A minibinder against a Flavobacteriaceae response regulator domain

The surface this binder covers is one face of a helix and the loops beside it, on a response regulatory domain-containing protein from Flavobacteriaceae. Much of the patch is hydrophobic, with a few charged and polar side chains among the greasy ones. The binder is a 63-residue miniprotein with two helices joined by a loop. None of these designs has been made or assayed, so all structures and binding effects are computed predictions.

The target sequence: MKVLYLDDDTISRFLVCQAVKDKYEIDAVEKAEEAFELAKNNDYEILLIDINLNDPNIDGFGVLEKLKTFSHLKDSTYIAHTNYFGEEWKLKCIDGGFHYYNPKPFMLSEFEKLIKK

The starting binder: SEKERKLKEVKELKKLLIKMFKKLEDMIENPGGKYSIEEIERYALEVTLFTKSYFEFKDEVNQ

Modelled complex:
Amino acid sequence: MKVLYLDDDTISRFLVCQAVKDKYEIDAVEKAEEAFELAKNNDYEILLIDINLNDPNIDGFGVLEKLKTFSHLKDSTYIAHTNYFGEEWKLKCIDGGFHYYNPKPFMLSEFEKLIKK
Amino acid sequence: SEKERKLKEVKELKKLLIKMFKKLEDMIENPGGKYSIEEIERYALEVTLFTKSYFEFKDEVNQ
């Protein structure tokens, strides 16, 4: 199982990568452009996407929309991983097209409940 | 060398961890009521999880 993780925050990327290092392959990138290049050339079962990327041109919903245009990622699982928490944000993420909402901080046990491993 | 690169990474991660503790201190002071209790609790959990991951990585590099 391979994960693509997009987040501009160095702390979050380190925490996630360290937490999954012995269980899942993960490509963690800072910028949407890096995520698109990896997604174009690779298969990922899980796409973990931060909503706020500190980029005036795109947020996590925009990234989700573009990633879903790649035919080989059509059936992948899309998870929002964000500092925005609460029922309102959970509903926004689901209505925006994410399969799951996973608020920060990253916890491997909660992540595994979402992907049923 | 690769070990020297990873030792530099440990140093940078330590700086980030120290910054996280400083931010948590500011959140606990809660100037102007800027933070909810849930925000403070979630950040404290993040600091705890990062601390565990930092020392795990540091030990791996020193092996």
């Amino acid at each position: 199982m391979k994960v693509l993780y997009l987040d501009d925050d160095t702390i979050s990327r380190f925490l996630v990568c360290q937490a999954v290092k012995d269980k899942y392959e993960i490509d963690a990138v800072e910028k949407a452009e890096e995520a698109f290049e990896l997604a174009k050339n690779n298969d990922y079962e899980i796409l973990l996407i931060d909503i706020n990327l500190n980029d005036p041109n795109i947020d996590g919903f925009g990234v989700l929309e573009k990633l879903k245009t790649f035919s080989h990622l059509k059936d992948s699982t899309y998870i929002a991983h964000t500092n925005y928490f609460g029922e309102e944000w959970k509903l926004k993420c689901i209505d925006g097209g994410f399969h799951y909402y996973n608020p920060k901080p990253f916890m491997l046990s909660e992540f595994e409940k979402l992907i049923k491993k | 060398s690769e070990k020297e690169r990873k030792l530099k990474e440990v140093k940078e991660l330590k700086k980030l961890l120290i910054k996280m503790f400083k931010k948590l201190e500011d959140m606990i002071e809660n100037p102007g009521g800027k933070y909810s209790i849930e925000e403070i609790e979630r950040y404290a959990l993040e600091v705890t999880l990062f601390t565990k991951s930092y020392f795990e990585f540091k030990d791996e590099v020193n092996q």

On the binder's first helix, Leu13 meets target Phe14, Leu16 lies against Thr10 and Ile11, and Met20 also touches Ile11. The second helix runs from the target's loops to its helix. Binder Glu38, Glu39 and Arg42 gather around target Phe85, while binder Leu45, Glu46 and Leu49 cover target Pro105. Further along, binder Phe50, Ser53 and Phe57 lie across the stretch formed by target Ile11, Phe14 and Gln18, and binder Glu56 and Glu60 form salt bridges with target Lys21. Each step makes one or more swaps in the binder and is compared with the parent, the best design up to that point.

The first step combines p.Ser36Gly, p.Glu39Arg and p.Phe57Asn, and is predicted to be deleterious. Binder Phe57 rests against target Phe14 and Gln18, whereas the smaller, polar Asn57 offers only a hydrogen bond to Gln18. Gly36 and Arg39 both lose touch with target Phe85, and the salt bridge from binder Glu60 to target Lys21 disappears. The binder's loop does gain contacts, Lys34 with target Glu88 and Tyr35 with target Phe85 and Gly86. Uncovering target Phe14 is a plausible cost, though the swaps cannot be judged separately. The starting design remains the parent.

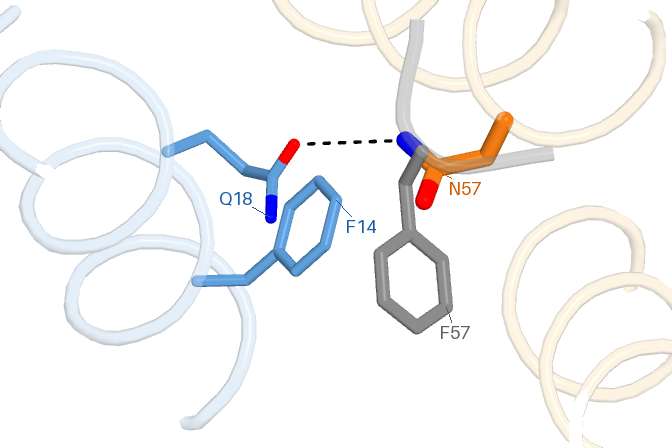
The p.Phe57Asn swap beside target Phe14 and Gln18, with the old side chain in gray, the new one in orange and target residues in blue. Throughout, dashed lines are the polar contacts of just the one model drawn; only those that persist from model to model count as bonds in the text.

With p.Arg42Trp and p.Ser53Glu, predicted affinity decreases sharply. Binder Arg42 lies along target Phe85 and Pro103 and hydrogen bonds to the backbone of Lys104. Trp42 touches target Asn83, Phe85, Lys104 and Pro105, but does not reproduce that bond. Glu53 keeps the serine's neighbours and reaches target Leu15 too, bringing a carboxylate onto a largely hydrophobic surface, while binder Phe57 loses target Gln18. The missing bond or the awkwardly placed charge could be responsible, and both swaps are dropped.

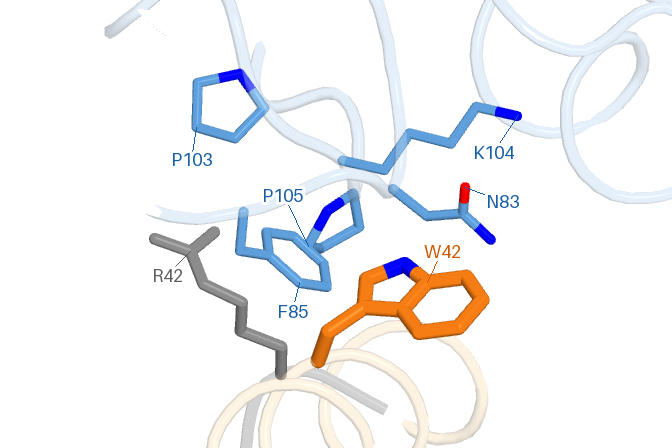
The p.Arg42Trp swap among target Asn83, Phe85, Pro103, Lys104 and Pro105.

On its own, p.Gly32Asn is predicted to be neutral. Position 32 sits in the binder's loop, and neither glycine nor asparagine makes a lasting contact with the target. The parent is unchanged.

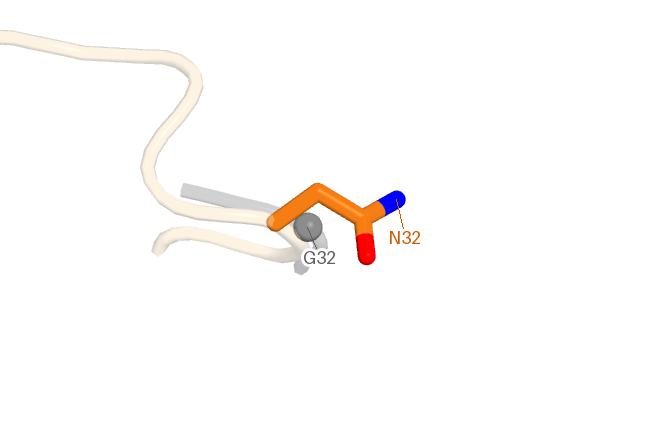
The p.Gly32Asn swap, with no target residue near enough to draw.

Pairing p.Gly32Asn with p.Tyr43Lys is predicted to be beneficial. Since the loop swap makes little difference alone, the gain probably comes from Lys43, at least in the company of Asn32. Position 43 is on the binder's second helix and does not engage the target before or after, although nearby binder Glu46 now touches target Ile11. Lysine suits a helix and might pair with the binder's own glutamates, but that is conjecture. Both swaps go into the new parent.

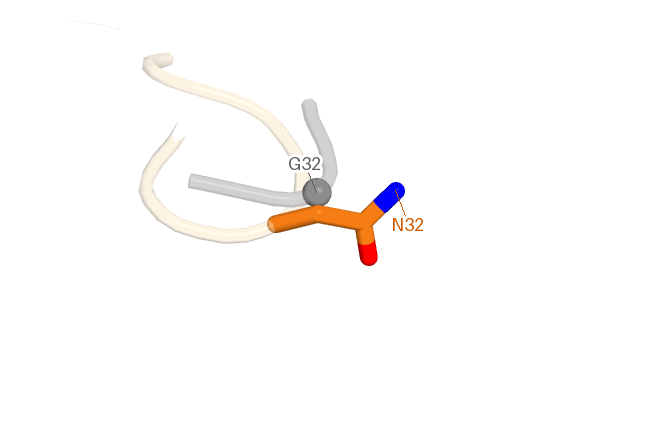
The p.Gly32Asn swap of this pair, with no target residue in range.

Next come p.Leu7Glu and p.Pro31Ile, which leave predicted affinity about the same. Position 7 is in the binder's first helix and position 31 in its loop, and neither holds a contact with the target in either form. That may be why such different side chains are tolerated. The pair is not kept.

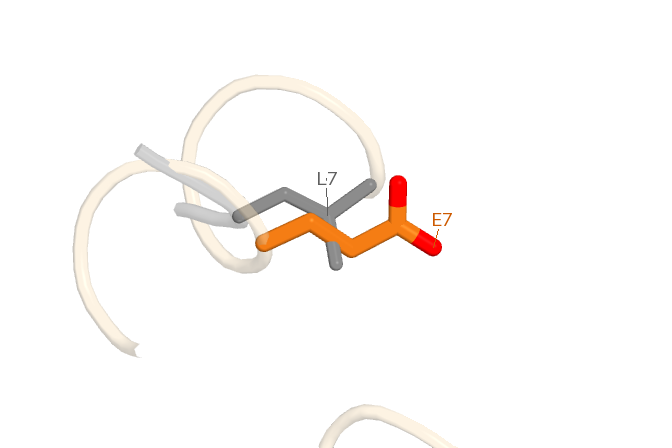
The p.Leu7Glu swap, too far from the target for any of its residues to appear.

The design carrying p.Met20Phe alone is predicted to bind much worse. Both side chains touch target Ile11 from the binder's first helix, but with phenylalanine there, binder Glu46 loses Ile11 and binder Glu39 loses target Phe85. Methionine is slender and flexible, and a rigid ring in the same space may disturb how the second helix sits. Met20 stays.

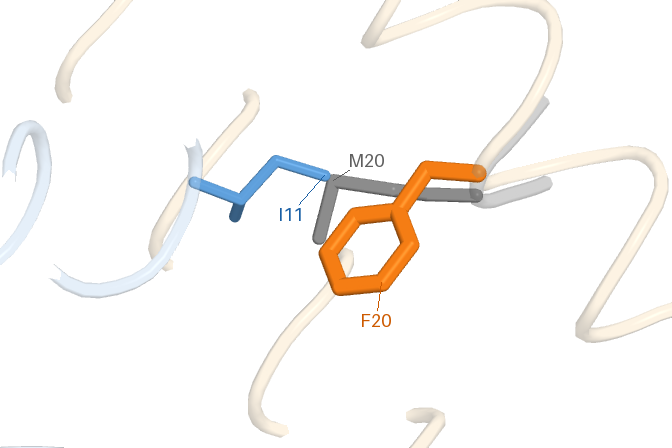
The p.Met20Phe swap next to target Ile11.

The combination of p.Asp26Glu and p.Asp59Glu is predicted to be neutral. Each lengthens an acidic side chain by a methylene, one on each binder helix, and neither position settles against the target. Charge and interface are essentially as they were, and the parent stands.

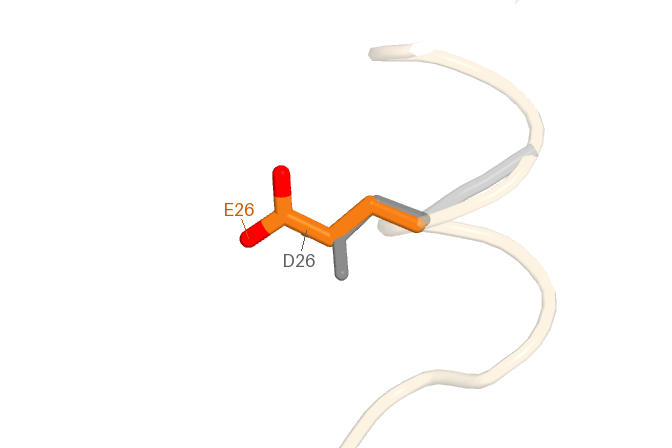
The p.Asp26Glu swap, with no target residue close enough to show.

Predicted affinity increases with p.Ile18Pro, p.Pro31Ile and p.Ser53Ala. Only binder position 53 is at the interface, where alanine lies against target Phe14 and Gln18 just as serine does. Alanine favors a helix and spares the burial of a hydroxyl, which could suit this spot. Binder Pro18 and Ile31 stay clear of the target, and binder Phe50 gives up a contact with target Leu15. A proline within the first helix would ordinarily strain it, and the contacts do not reveal what it does here. No single swap can take the credit, and all three are carried forward.

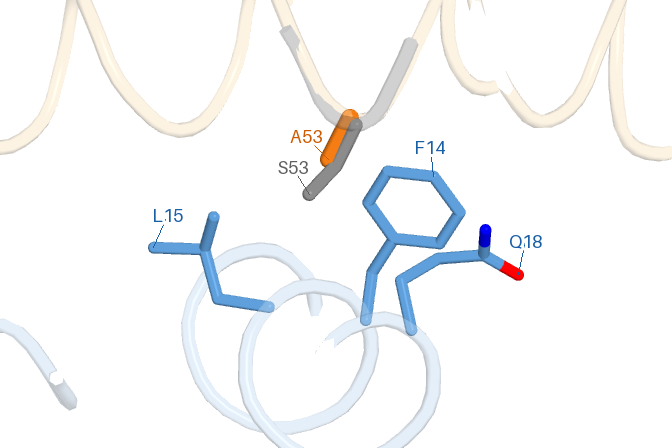
The p.Ser53Ala swap with target Phe14, Leu15 and Gln18.

Together, p.Met20Phe and p.Glu46Ser are predicted to be deleterious. Phe20 again meets target Ile11. Binder Glu46 lies against target Ile11 and Pro105, uncomfortably near the like charge of Asp9. Serine removes that repulsion but only grazes target Leu15 and Pro105, while binder Phe50 regains Leu15. Because Phe20 is already unfavorable in an earlier parent, the serine's own effect is unclear. Neither swap is retained.

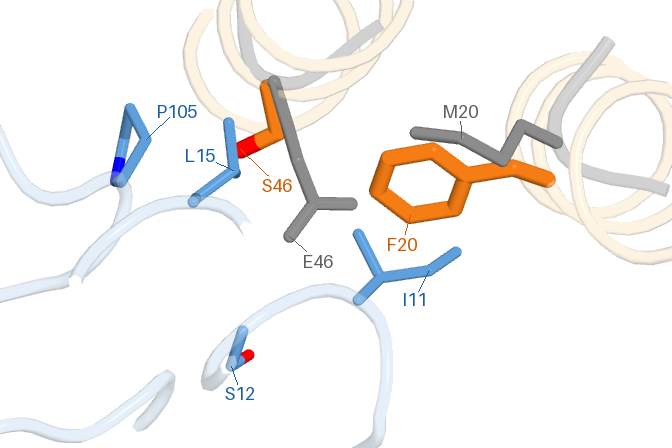
The p.Glu46Ser and p.Met20Phe swaps near target Ile11, Ser12, Leu15 and Pro105.

The single swap p.Phe50Tyr brings a large decrease in predicted affinity. Binder Phe50 sits against target Ile11 and Phe14. Tyr50 keeps Ile11, exchanges Phe14 for Leu15 and hydrogen bonds to target Asp9 and Ser12, and the whole binder shifts. Binder Leu13 slides from target Phe14 to Ile11, and binder Met20 loses Ile11. Binder Glu9 gains target Thr10, Arg42 bonds to the backbone of target Pro105, and Glu46 is no longer close to target Asp9, yet the balance is unfavorable. Satisfying the added hydroxyl seems to cost the original hydrophobic fit, and Phe50 is kept.

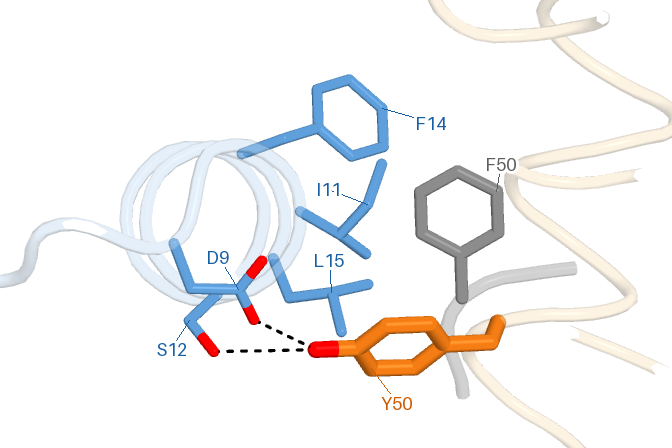
The p.Phe50Tyr swap among target Asp9, Ile11, Ser12, Phe14 and Leu15.

A step with p.Leu13Trp, p.Glu39Thr and p.Glu46Leu is predicted to be strongly deleterious. The binder can no longer be placed reliably, so there are no new contacts to read. In the parent, Leu13 touches target Phe14, Glu39 just brushes target Phe85, and Glu46 lies against target Ile11 and Pro105. Tryptophan may be too bulky, or leucine a poor substitute for the glutamate, but the cause is unresolved. The parent is retained.

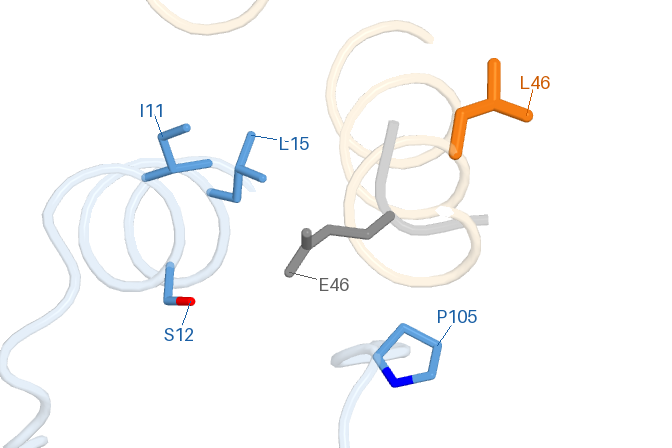
The p.Glu46Leu swap with target Ile11, Ser12, Leu15 and Pro105.

With p.Glu39Val and p.Glu46Trp, the design is predicted to bind worse. Val39 loses the light touch on target Phe85. Trp46 removes the charge near target Asp9 and spreads over Ile11, Ser12, Leu15, Lys104 and Pro105. Binder Leu49 gains target Leu15, and binder Glu56 and Glu60 hydrogen bond to target Gln18, but binder Arg42 comes away from target Pro103. The indole may crowd the arginine's site, though the longer list of contacts does not itself explain the decline. Both swaps are set aside.

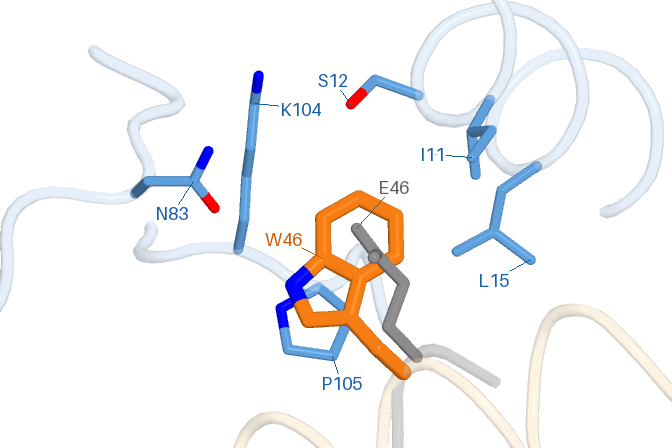
The p.Glu46Trp swap surrounded by target Ile11, Ser12, Leu15, Asn83, Lys104 and Pro105.

Predicted affinity falls steeply with p.Phe50Asn and p.Glu60Gln, and no dependable binding arrangement emerges. Asparagine takes away the ring that covers target Ile11 and Phe14, and glutamine takes away a charge that pairs with target Lys21. Given how poorly tyrosine fares, a polar group at binder position 50 is the natural suspect, but the lost charge may contribute. The parent does not change.

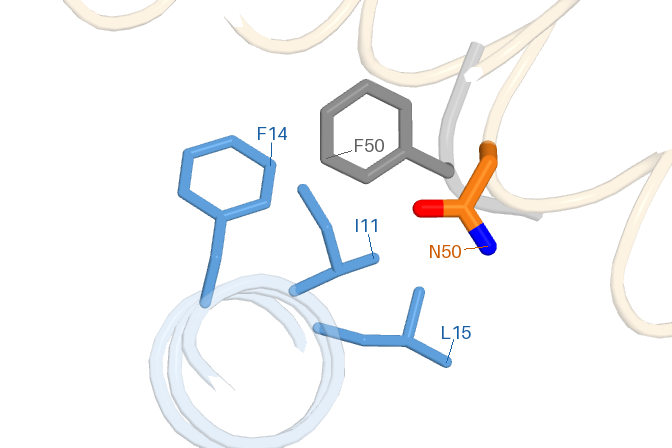
The p.Phe50Asn swap beside target Ile11, Phe14 and Leu15.

The pair p.Glu46Arg and p.Glu60Asp is predicted to be highly deleterious, again leaving the binder's position uncertain. Arginine at 46 might be expected to complement target Asp9, but it is long and would also lie near target Lys104. Aspartate at 60 keeps the charge with less reach toward target Lys21. Without trustworthy contacts, these remain possibilities, and the parent keeps both glutamates.

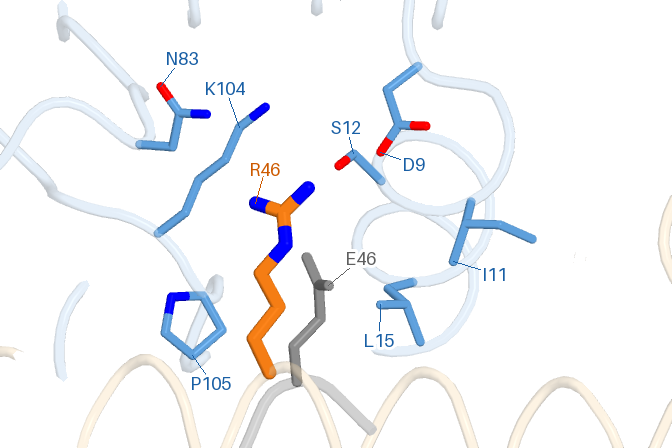
The p.Glu46Arg swap with nearby target residues including Asp9, Ile11, Lys104 and Pro105.

After p.Glu39Val, p.Ala53Ser and p.Glu60Lys, the binder is predicted to bind far worse. Val39 does sit against target Phe85 this time. The restored Ser53 keeps target Phe14 but not Gln18, which binder Phe57 also loses. Lys60 turns a salt bridge with target Lys21 into a meeting of positive charges. That repulsion is the most obvious liability, although it is not tested alone, and none of the swaps is adopted.

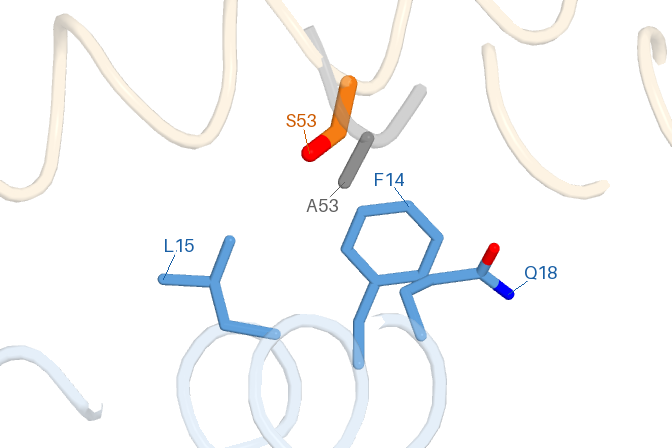
The p.Ala53Ser swap facing target Phe14, Leu15 and Gln18.

The swap p.Ala44Lys is predicted to be beneficial. Neither alanine nor lysine at this position on the binder's second helix makes a sustained contact with the target, so the interface offers no explanation. An effect on the binder's own surface charge or helix stability is possible. This design becomes the parent.

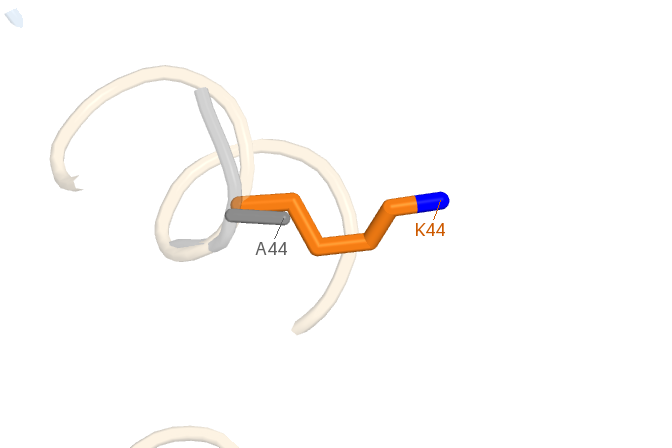
The p.Ala44Lys swap, with no target residue within drawing distance.

That design is the best of the run, carrying p.Ile18Pro, p.Pro31Ile, p.Gly32Asn, p.Tyr43Lys, p.Ala44Lys and p.Ser53Ala. It is predicted to bind far better than the starting binder, and its interface is modelled with confidence.

The final sequence: SEKERKLKEVKELKKLLPKMFKKLEDMIENINGKYSIEEIERKKLEVTLFTKAYFEFKDEVNQ

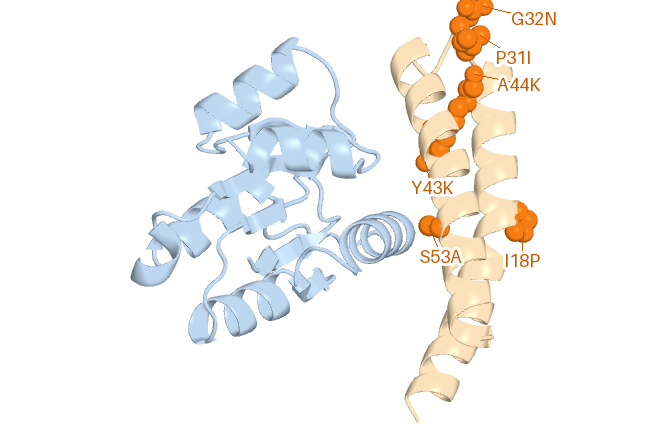
The final complex, with the target in pale blue, the binder in pale orange and side chains that differ from the start as orange spheres.

The predictions favor a close hydrophobic fit over target Ile11 and Phe14, supplied by binder Leu13, a flexible Met20, Phe50, a small Ala53 and Phe57. The clearest warnings, each from a lone swap, are against phenylalanine at binder position 20 and tyrosine at 50. At the target's loops, the favored designs keep binder Arg42 bonded to the backbone of target Lys104, Glu38 and Glu39 beside target Phe85, and Leu45 and Leu49 over target Pro105. Binder Glu46 persists despite target Asp9, since every design replacing it is predicted to bind worse, though always with other swaps present. Target Lys21 appears to want long acidic partners at binder positions 56 and 60, and a positive charge facing it is best avoided. Extra bulk or new hydrogen bonds at this interface bring no predicted gain in these steps. The gains come with the existing contacts largely preserved and with changes mostly away from the target, notably lysines at binder positions 43 and 44.